The target is 5-formyltetrahydrofolate cyclo-ligase from Streptococcus.

Target sequence: MKKILRQQTLHQLKALSPAEKQLKDHRLTSAFLASKVYQQSQILALFLAMPFEFDTSVIIQQAQADGKQVLVPKTYGQGRMDFVTYDPDALQVSSFGVREPISDLTVDKEVIDLMLVPGLIWNKEGYRIGYGGGYYDRYLLDFKGRTISLCYAFQQQAFEAEPHDIPVQEVIYESNI

Starting minibinder sequence: NLDTPEGRAQYRMNEFLYDETEAGIAFLEELLAETAEEIREDGTPEDREYYRLLRESYNEHMADLRDLEAALAQ

Predicted structure:
Amino acid sequence: MKKILRQQTLHQLKALSPAEKQLKDHRLTSAFLASKVYQQSQILALFLAMPFEFDTSVIIQQAQADGKQVLVPKTYGQGRMDFVTYDPDALQVSSFGVREPISDLTVDKEVIDLMLVPGLIWNKEGYRIGYGGGYYDRYLLDFKGRTISLCYAFQQQAFEAEPHDIPVQEVIYESNI
Amino acid sequence: NLDTPEGRAQYRMNEFLYDETEAGIAFLEELLAETAEEIREDGTPEDREYYRLLRESYNEHMADLRDLEAALAQ
Repeated sequence: MKKILRQQTLHQLKALSPAEKQLKDHRLTSAFLASKVYQQSQILALFLAMPFEFDTSVIIQQAQADGKQVLVPKTYGQGRMDFVTYDPDALQVSSFGVREPISDLTVDKEVIDLMLVPGLIWNKEGYRIGYGGGYYDRYLLDFKGRTISLCYAFQQQAFEAEPHDIPVQEVIYESNI
Repeated sequence: NLDTPEGRAQYRMNEFLYDETEAGIAFLEELLAETAEEIREDGTPEDREYYRLLRESYNEHMADLRDLEAALAQ
């Protein structure tokens, strides 16, 4: 069931025209930047987007302009992930063709105020179907900060969560904008 | 070691990671297939480089799966 949902959603993501994607990204970005969780945060964990994903670049730029510390993920295999201070001049390409920091100077999980959590599909309870590997579900087991996701209308779907799944606390659904 | 709470927790984590690694491999197979189609239709140097990077990620996940299989088999 989840394999089929991932395949269908990937096709929908790749089928978006540049103009459609830009509009969707703009709507969700605007809603996120206006949110209380963003405004109250000082240390943010933000992902670096794959080509078909929600484009986080505007959020990253605005967070830096607002004087917030931006952290980006680095993966270490077997579901291990940590966050490193974002430096656009010190990136390399790794899992799924995603940019990640060259540095291993990880920031403690306990200091992160807000995490923008990626995925392919969200249900109405805040559970996600991700790309596989279990990186965010493993990381979130003992994460104390706030979690939020941004969800295109077609990414909101019904499915049952698995025992190890960790829901995000908030989802901004394009359907509700 | 399944005789301790810590060993049992690690075994359950390895089971979870095995299933997630399989899901990641399946997703990478879909990305590889779709990127290969894009290359056949009107491939750019960027498309070809992306394909190469996906292959590297695929090989990494396959290595992780083999390691997890060995850990679970004991």

All structures and binding outcomes here are computed predictions, not measurements.

Binder F16 rests against target G134 and H164, while binder F27 nestles among target L10, F52, F96, L120 and Y131. Should F16T with F27W be considered a gain-of-binding candidate?

No, it is predicted to bind far worse than the starting design, which remains the incumbent. No reliable complex emerges. Threonine may cover too little surface, or tryptophan may overfill the pocket, but their effects cannot be separated.

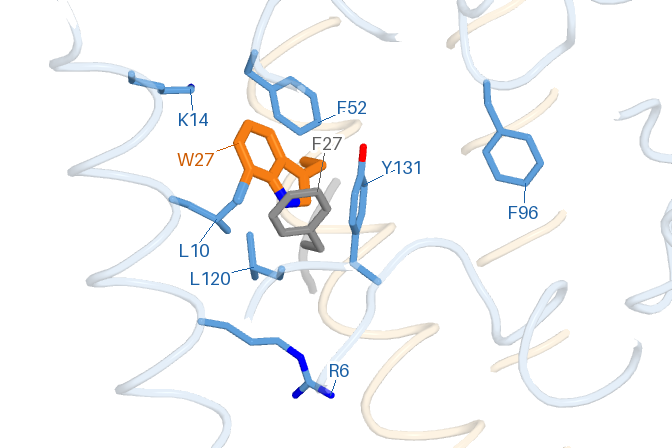
F27W near target L10, F52, F96 and Y131, with the old side chain gray, the new one orange and target residues blue. These views use one predicted model apiece and draw its polar contacts as dashes; the text follows the consensus of the predictions, so the two can differ.

On the binder's first helix, E34 hydrogen-bonds to target H11 and lies against H11 and K14. Any binding penalty from E34M?

None; it brings a predicted bonus, and this candidate becomes the incumbent. Methionine gives up the hydrogen bond but still touches target H11 and K14 and also reaches L10. Binder E30 now bonds to target H11, and binder L31 meets target K14. A flexible nonpolar chain probably suits the leucine and the hydrocarbon stem of the lysine.

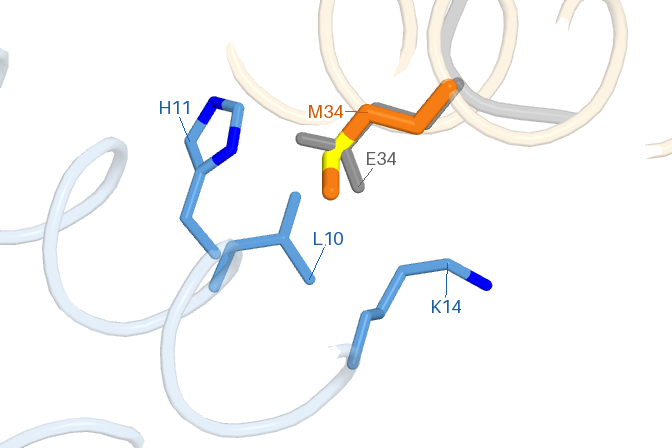
E34M beside target L10, H11 and K14.

Binder L31 touches target L10, K14 and F52, and binder E60 hydrogen-bonds to target S95. Does L31K with E60Q make the binder stick better?

No, predicted binding is much worse, with no dependable bound arrangement. A positive charge among hydrophobic residues and beside target K14 is a plausible cause, though E60Q may contribute.

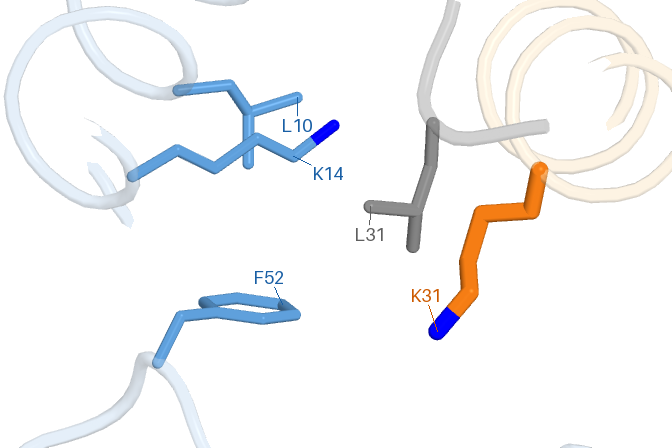
L31K with target L10, K14 and F52.

Y50, on the binder's second helix, leans on target P51. Were the binder to carry Y50R, how would it fare against the incumbent?

Likely worse. Arginine finds no lasting partner on the target. Aromatic rings stack well against proline, so losing that pairing may explain the decline.

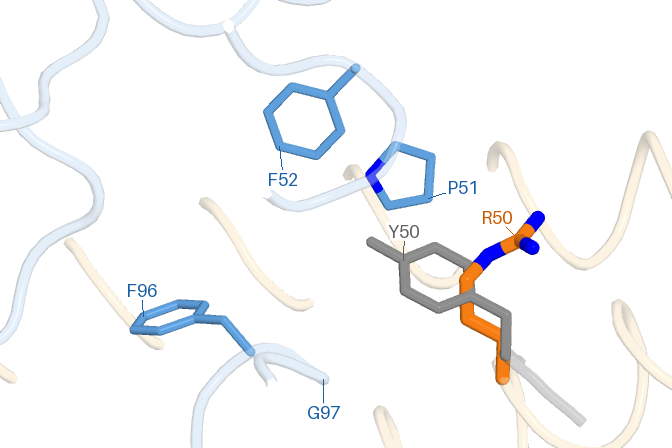
Y50R near target P51, F52, F96 and G97.

Along the second helix, binder L53 touches target V93 and G97, and binder L68 touches target Q78. Does L53F with L68R count as a gain of binding?

No, the computed loss is large. Phenylalanine keeps target G97 but loses V93, while arginine still meets target Q78. Binder L17 and D64 no longer sit against that glutamine, and binder M13 leaves target R138. The binder may have shifted, through either mutation or both.

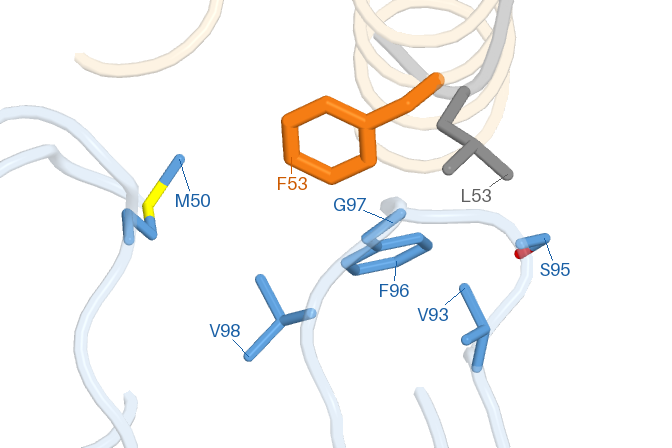
L53F near target V93, F96 and G97.

Binder E38 forms a salt bridge with target K14. Any binding penalty from E38R?

Yes, a heavy one is predicted. The bridge disappears, and arginine makes no stable contact in its place. Reversing the charge probably turns attraction to the lysine into repulsion.

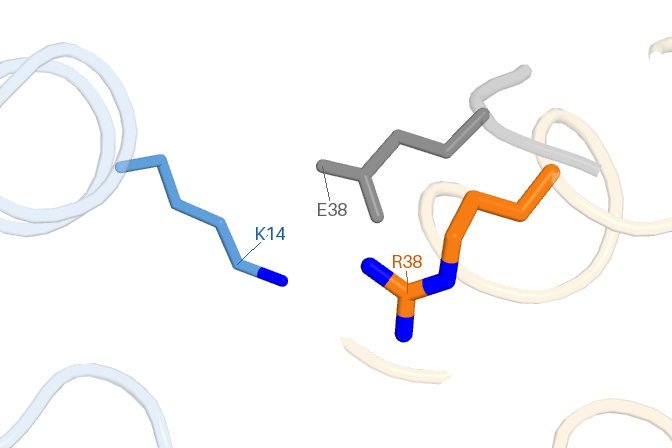
E38R and target K14.

Binder E20 lies against target G133 and G134, shares a backbone hydrogen bond with G133, and sits near the target's negatively charged D137. Would E20N help the binder stick?

No, modelled binding is far worse. Asparagine keeps the backbone bond and both glycine contacts and removes the like-charge pairing, so its own contacts do not explain the result. Losses elsewhere may matter, including the contact of binder F16 with target G134 and the bond from binder E30 to target H11.

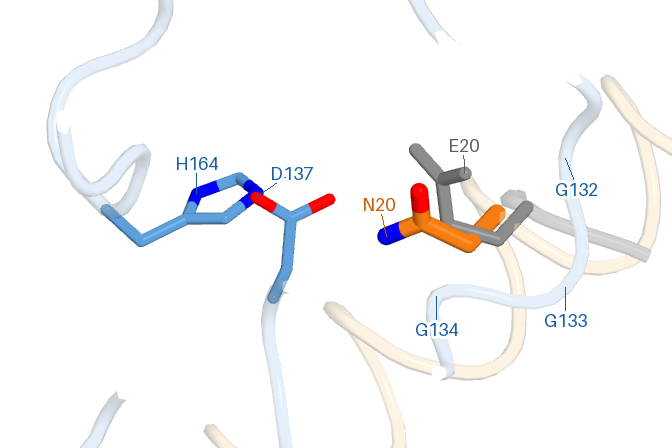
E20N beside target G133, G134 and D137.

The incumbent still sets its Y50 against target P51. How would a candidate carrying Y50I compare?

It is expected to bind worse. Isoleucine, like arginine, holds no steady contact. Hydrophobicity alone seems insufficient here, and the reach or flat face of tyrosine probably matters.

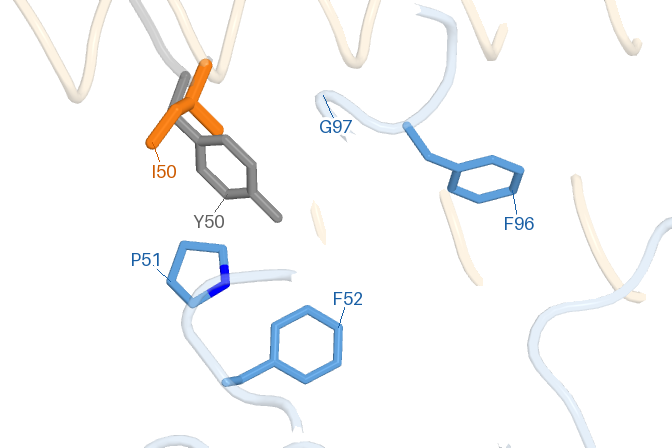
Y50I near target P51, F52, F96 and G97.

In the incumbent, binder F16 covers target G134 and D137. Should F16K be considered a gain-of-binding mutation?

No, predicted binding falls sharply. Lysine only grazes target D137 and D165, and binder M13 loses target R138. Nearby acidic residues apparently cannot repay the loss of the ring's broad packing surface.

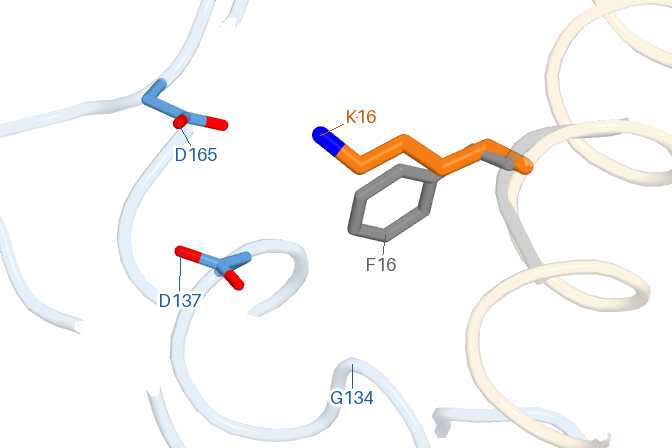
F16K with target G134, D137 and D165.

Binder G24 lightly brushes target Y131 and G132, and binder L28 rests on target F96. Is there a binding penalty from G24L with L28R?

Yes, the computed penalty is large. The new leucine touches target F96, G132 and G133, and arginine retains the F96 contact, so added contacts need not mean a better fit. Leucine may crowd the target's glycine-rich loop, or arginine may bring charge into a nonpolar spot; neither is tested alone.

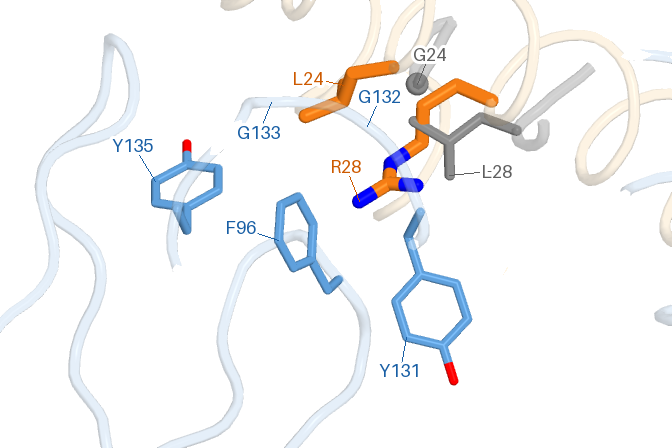
G24L and L28R near target F96, G132 and G133.

Binder F27 occupies the pocket lined by target L10, F52, F96, L120 and Y131. Does F27Q make the binder hold on better?

No, it makes predicted binding far worse, and the binder cannot be placed with confidence. A polar amide is presumably a poor substitute for an aromatic ring in these hydrophobic surroundings. This single mutation points to F27 as an anchor.

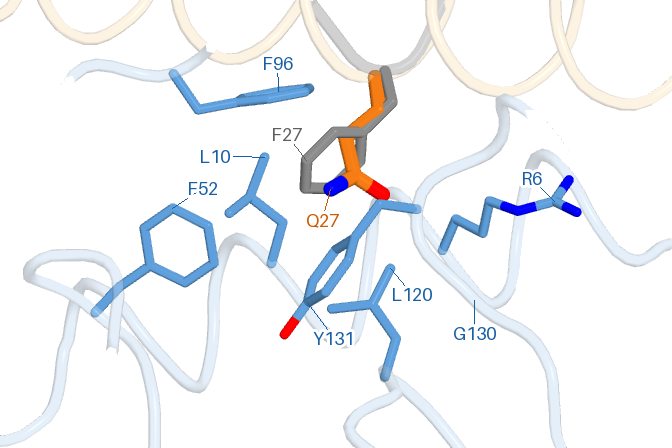
F27Q, laid onto the earlier design's pose, among target L10, F52, F96, L120 and Y131.

Binder L28 contacts target F96. Were the binder to carry L28I, how would it fare?

Likely on par with the incumbent, so the mutation is not kept. Isoleucine still meets target F96, suggesting that a nonpolar chain of the same size serves despite its different branching.

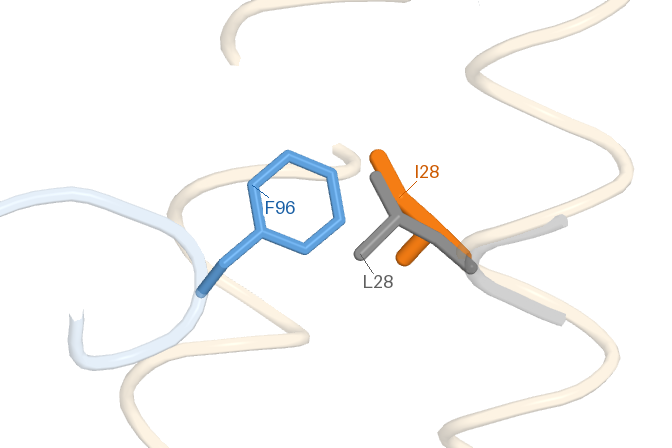
L28I beside target F96.

On the second helix, binder L53 meets target V93 and G97, and binder H61 meets target F96. Should L53Y with H61F be considered a gain-of-binding candidate?

Yes, it gains predicted binding, and both mutations join E34M in the incumbent. Tyrosine keeps target V93 and G97, while phenylalanine spans target F96 and G133. Binder S57 also gains a hydrogen bond to the backbone of target F96. A less polar ring at binder position 61 may fit better between the two target loops, but neither mutation can be credited alone.

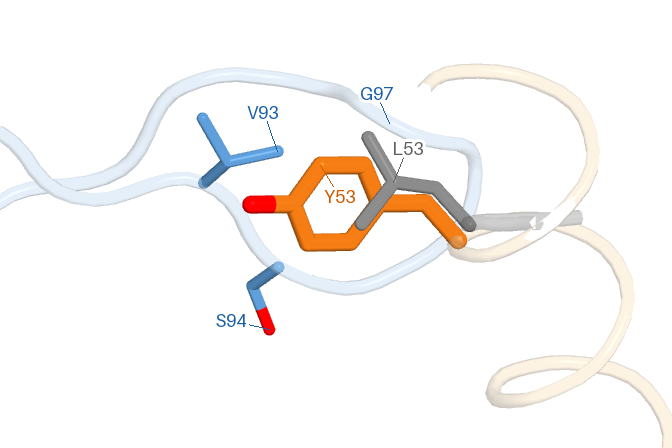
L53Y with target V93, S94 and G97.

Binder M13 lies along target R138, and binder S57 bonds to the backbone of target F96. Any binding cost from M13I with S57Y?

Yes, a cost is predicted. Neither new side chain keeps a steady hold, and binder F27 loses touch with target F96. Isoleucine may lack methionine's reach, and tyrosine may be too large for serine's place; either could be responsible.

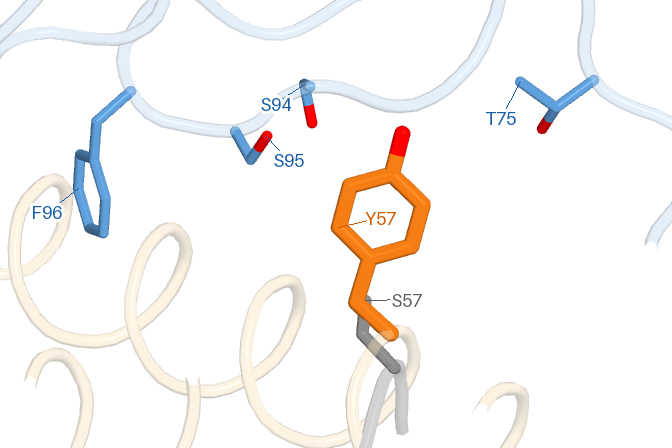
S57Y near target S94, S95 and F96.

Binder G24 now skims target Y131, G132 and G133. Does G24W make the binder stick better?

No, computed binding is much worse. Tryptophan presses against target F96, Y131 and G132, but binder F27 and S57 lose their interactions with target F96, and binder Y50 loses target G97. As may also happen with leucine, bulk here seems to disrupt a close approach that glycine allows.

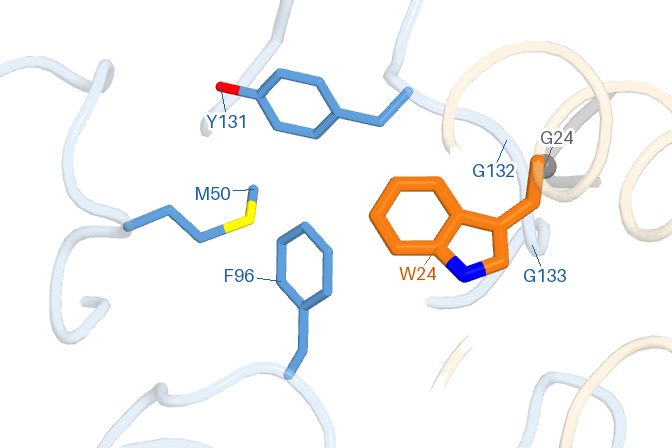
G24W among target F96, Y131, G132 and G133.

Binder F27 and L31 share target L10 and F52; the former also reaches target F96, L120 and Y131, and the latter target K14. How would F27V with L31G fare against the incumbent?

Likely far worse. Valine retains only target L10, and glycine has no persistent contact. Shrinking both side chains probably leaves much of the hydrophobic patch unfilled.

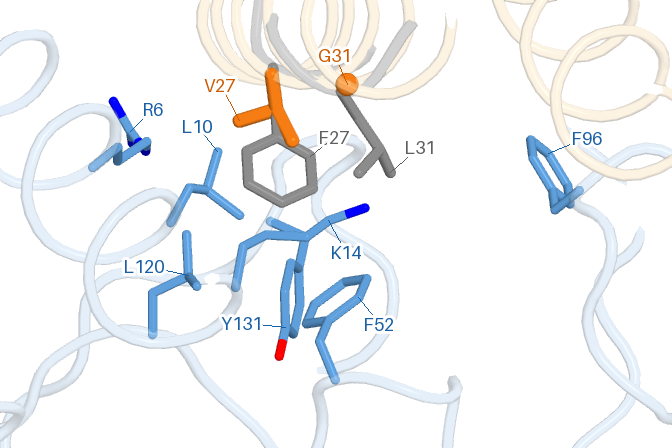
F27V and L31G with target L10, K14, F52, F96, L120 and Y131.

Binder F61 touches target F96 and G133, while binder D64 rests on target Q78 and hydrogen-bonds to its backbone. Is F61L with D64N a gain-of-binding candidate?

No, it loses predicted binding. Leucine scarcely reaches target F96, and asparagine only brushes target Q78 and Y135, without the hydrogen bond. Reduced packing and the missing bond may both contribute.

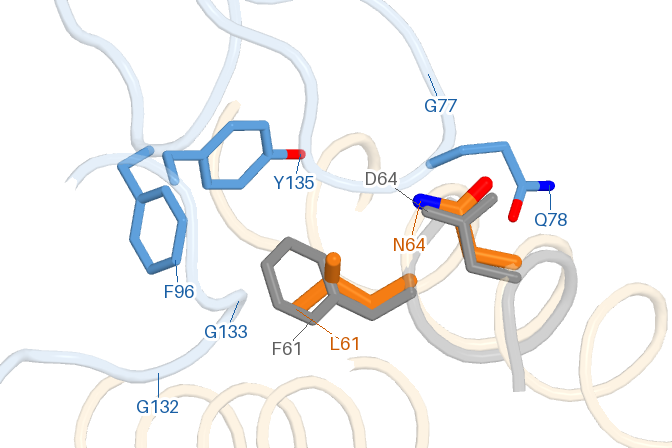
F61L and D64N near target Q78, F96, G133 and Y135.

Binder E20 lies against target G133 and G134, bonding to both backbones close to target D137, and binder Y50 touches target P51 and G97. Any binding penalty from E20Q with Y50R?

Yes, a large one is expected. Glutamine keeps the glycine contacts and the bond to target G133 and removes the like-charge pairing, but loses the bond to target G134. Arginine again finds no steady partner. Y50R was already unfavorable alone in an earlier incumbent, so the share due to E20Q is uncertain.

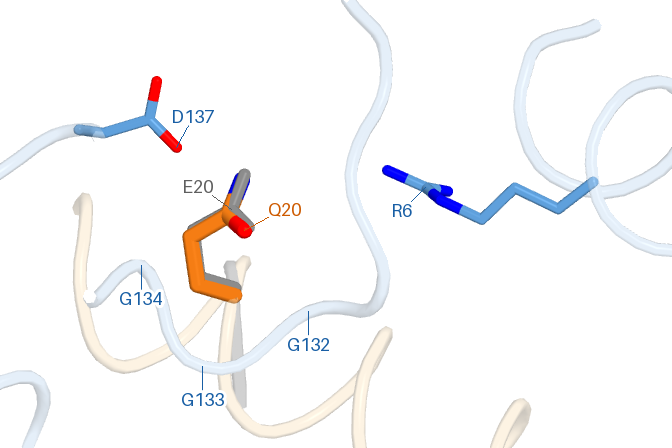
E20Q beside target G133, G134 and D137.

The best design overall carries E34M, L53Y and H61F. It is predicted to bind far better than the starting design, with a confidently modelled interface.

Final sequence: NLDTPEGRAQYRMNEFLYDETEAGIAFLEELLAMTAEEIREDGTPEDREYYRYLRESYNEFMADLRDLEAALAQ

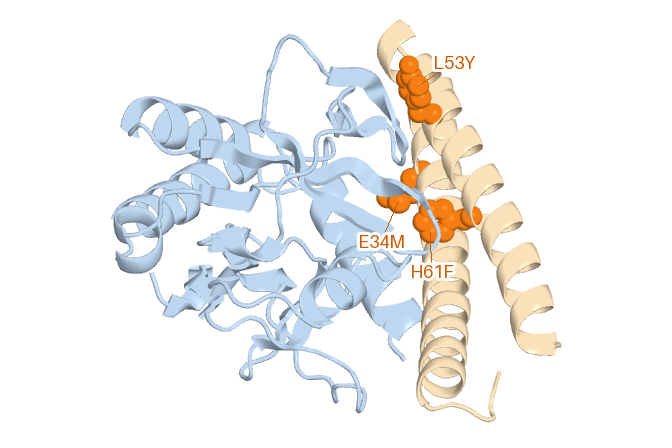
The final complex, with the target pale blue, the binder pale orange and the side chains from E34M, L53Y and H61F as orange spheres.

The predictions favor a hydrophobic center, with binder F27 in the pocket of target L10, F52, F96, L120 and Y131. Beside it, they favor binder L31 and M34 against target L10 and K14, and leucine or isoleucine at binder position 28 against target F96. Aromatic rings suit binder position 16, over target G134 and D137, and position 50, on target P51. Binder Y53 and F61 are favored as a pair.

Among polar contacts, the predictions favor an acidic binder residue 38 opposite target K14, and glutamate at binder position 20 despite the nearby target D137. Binder M13, S57 and D64 appear worth keeping, though they are changed only in paired mutations. The predictions argue against bulk at binder position 24, small or polar replacements in the hydrophobic center, and positive charge at binder positions 16, 38 and 50.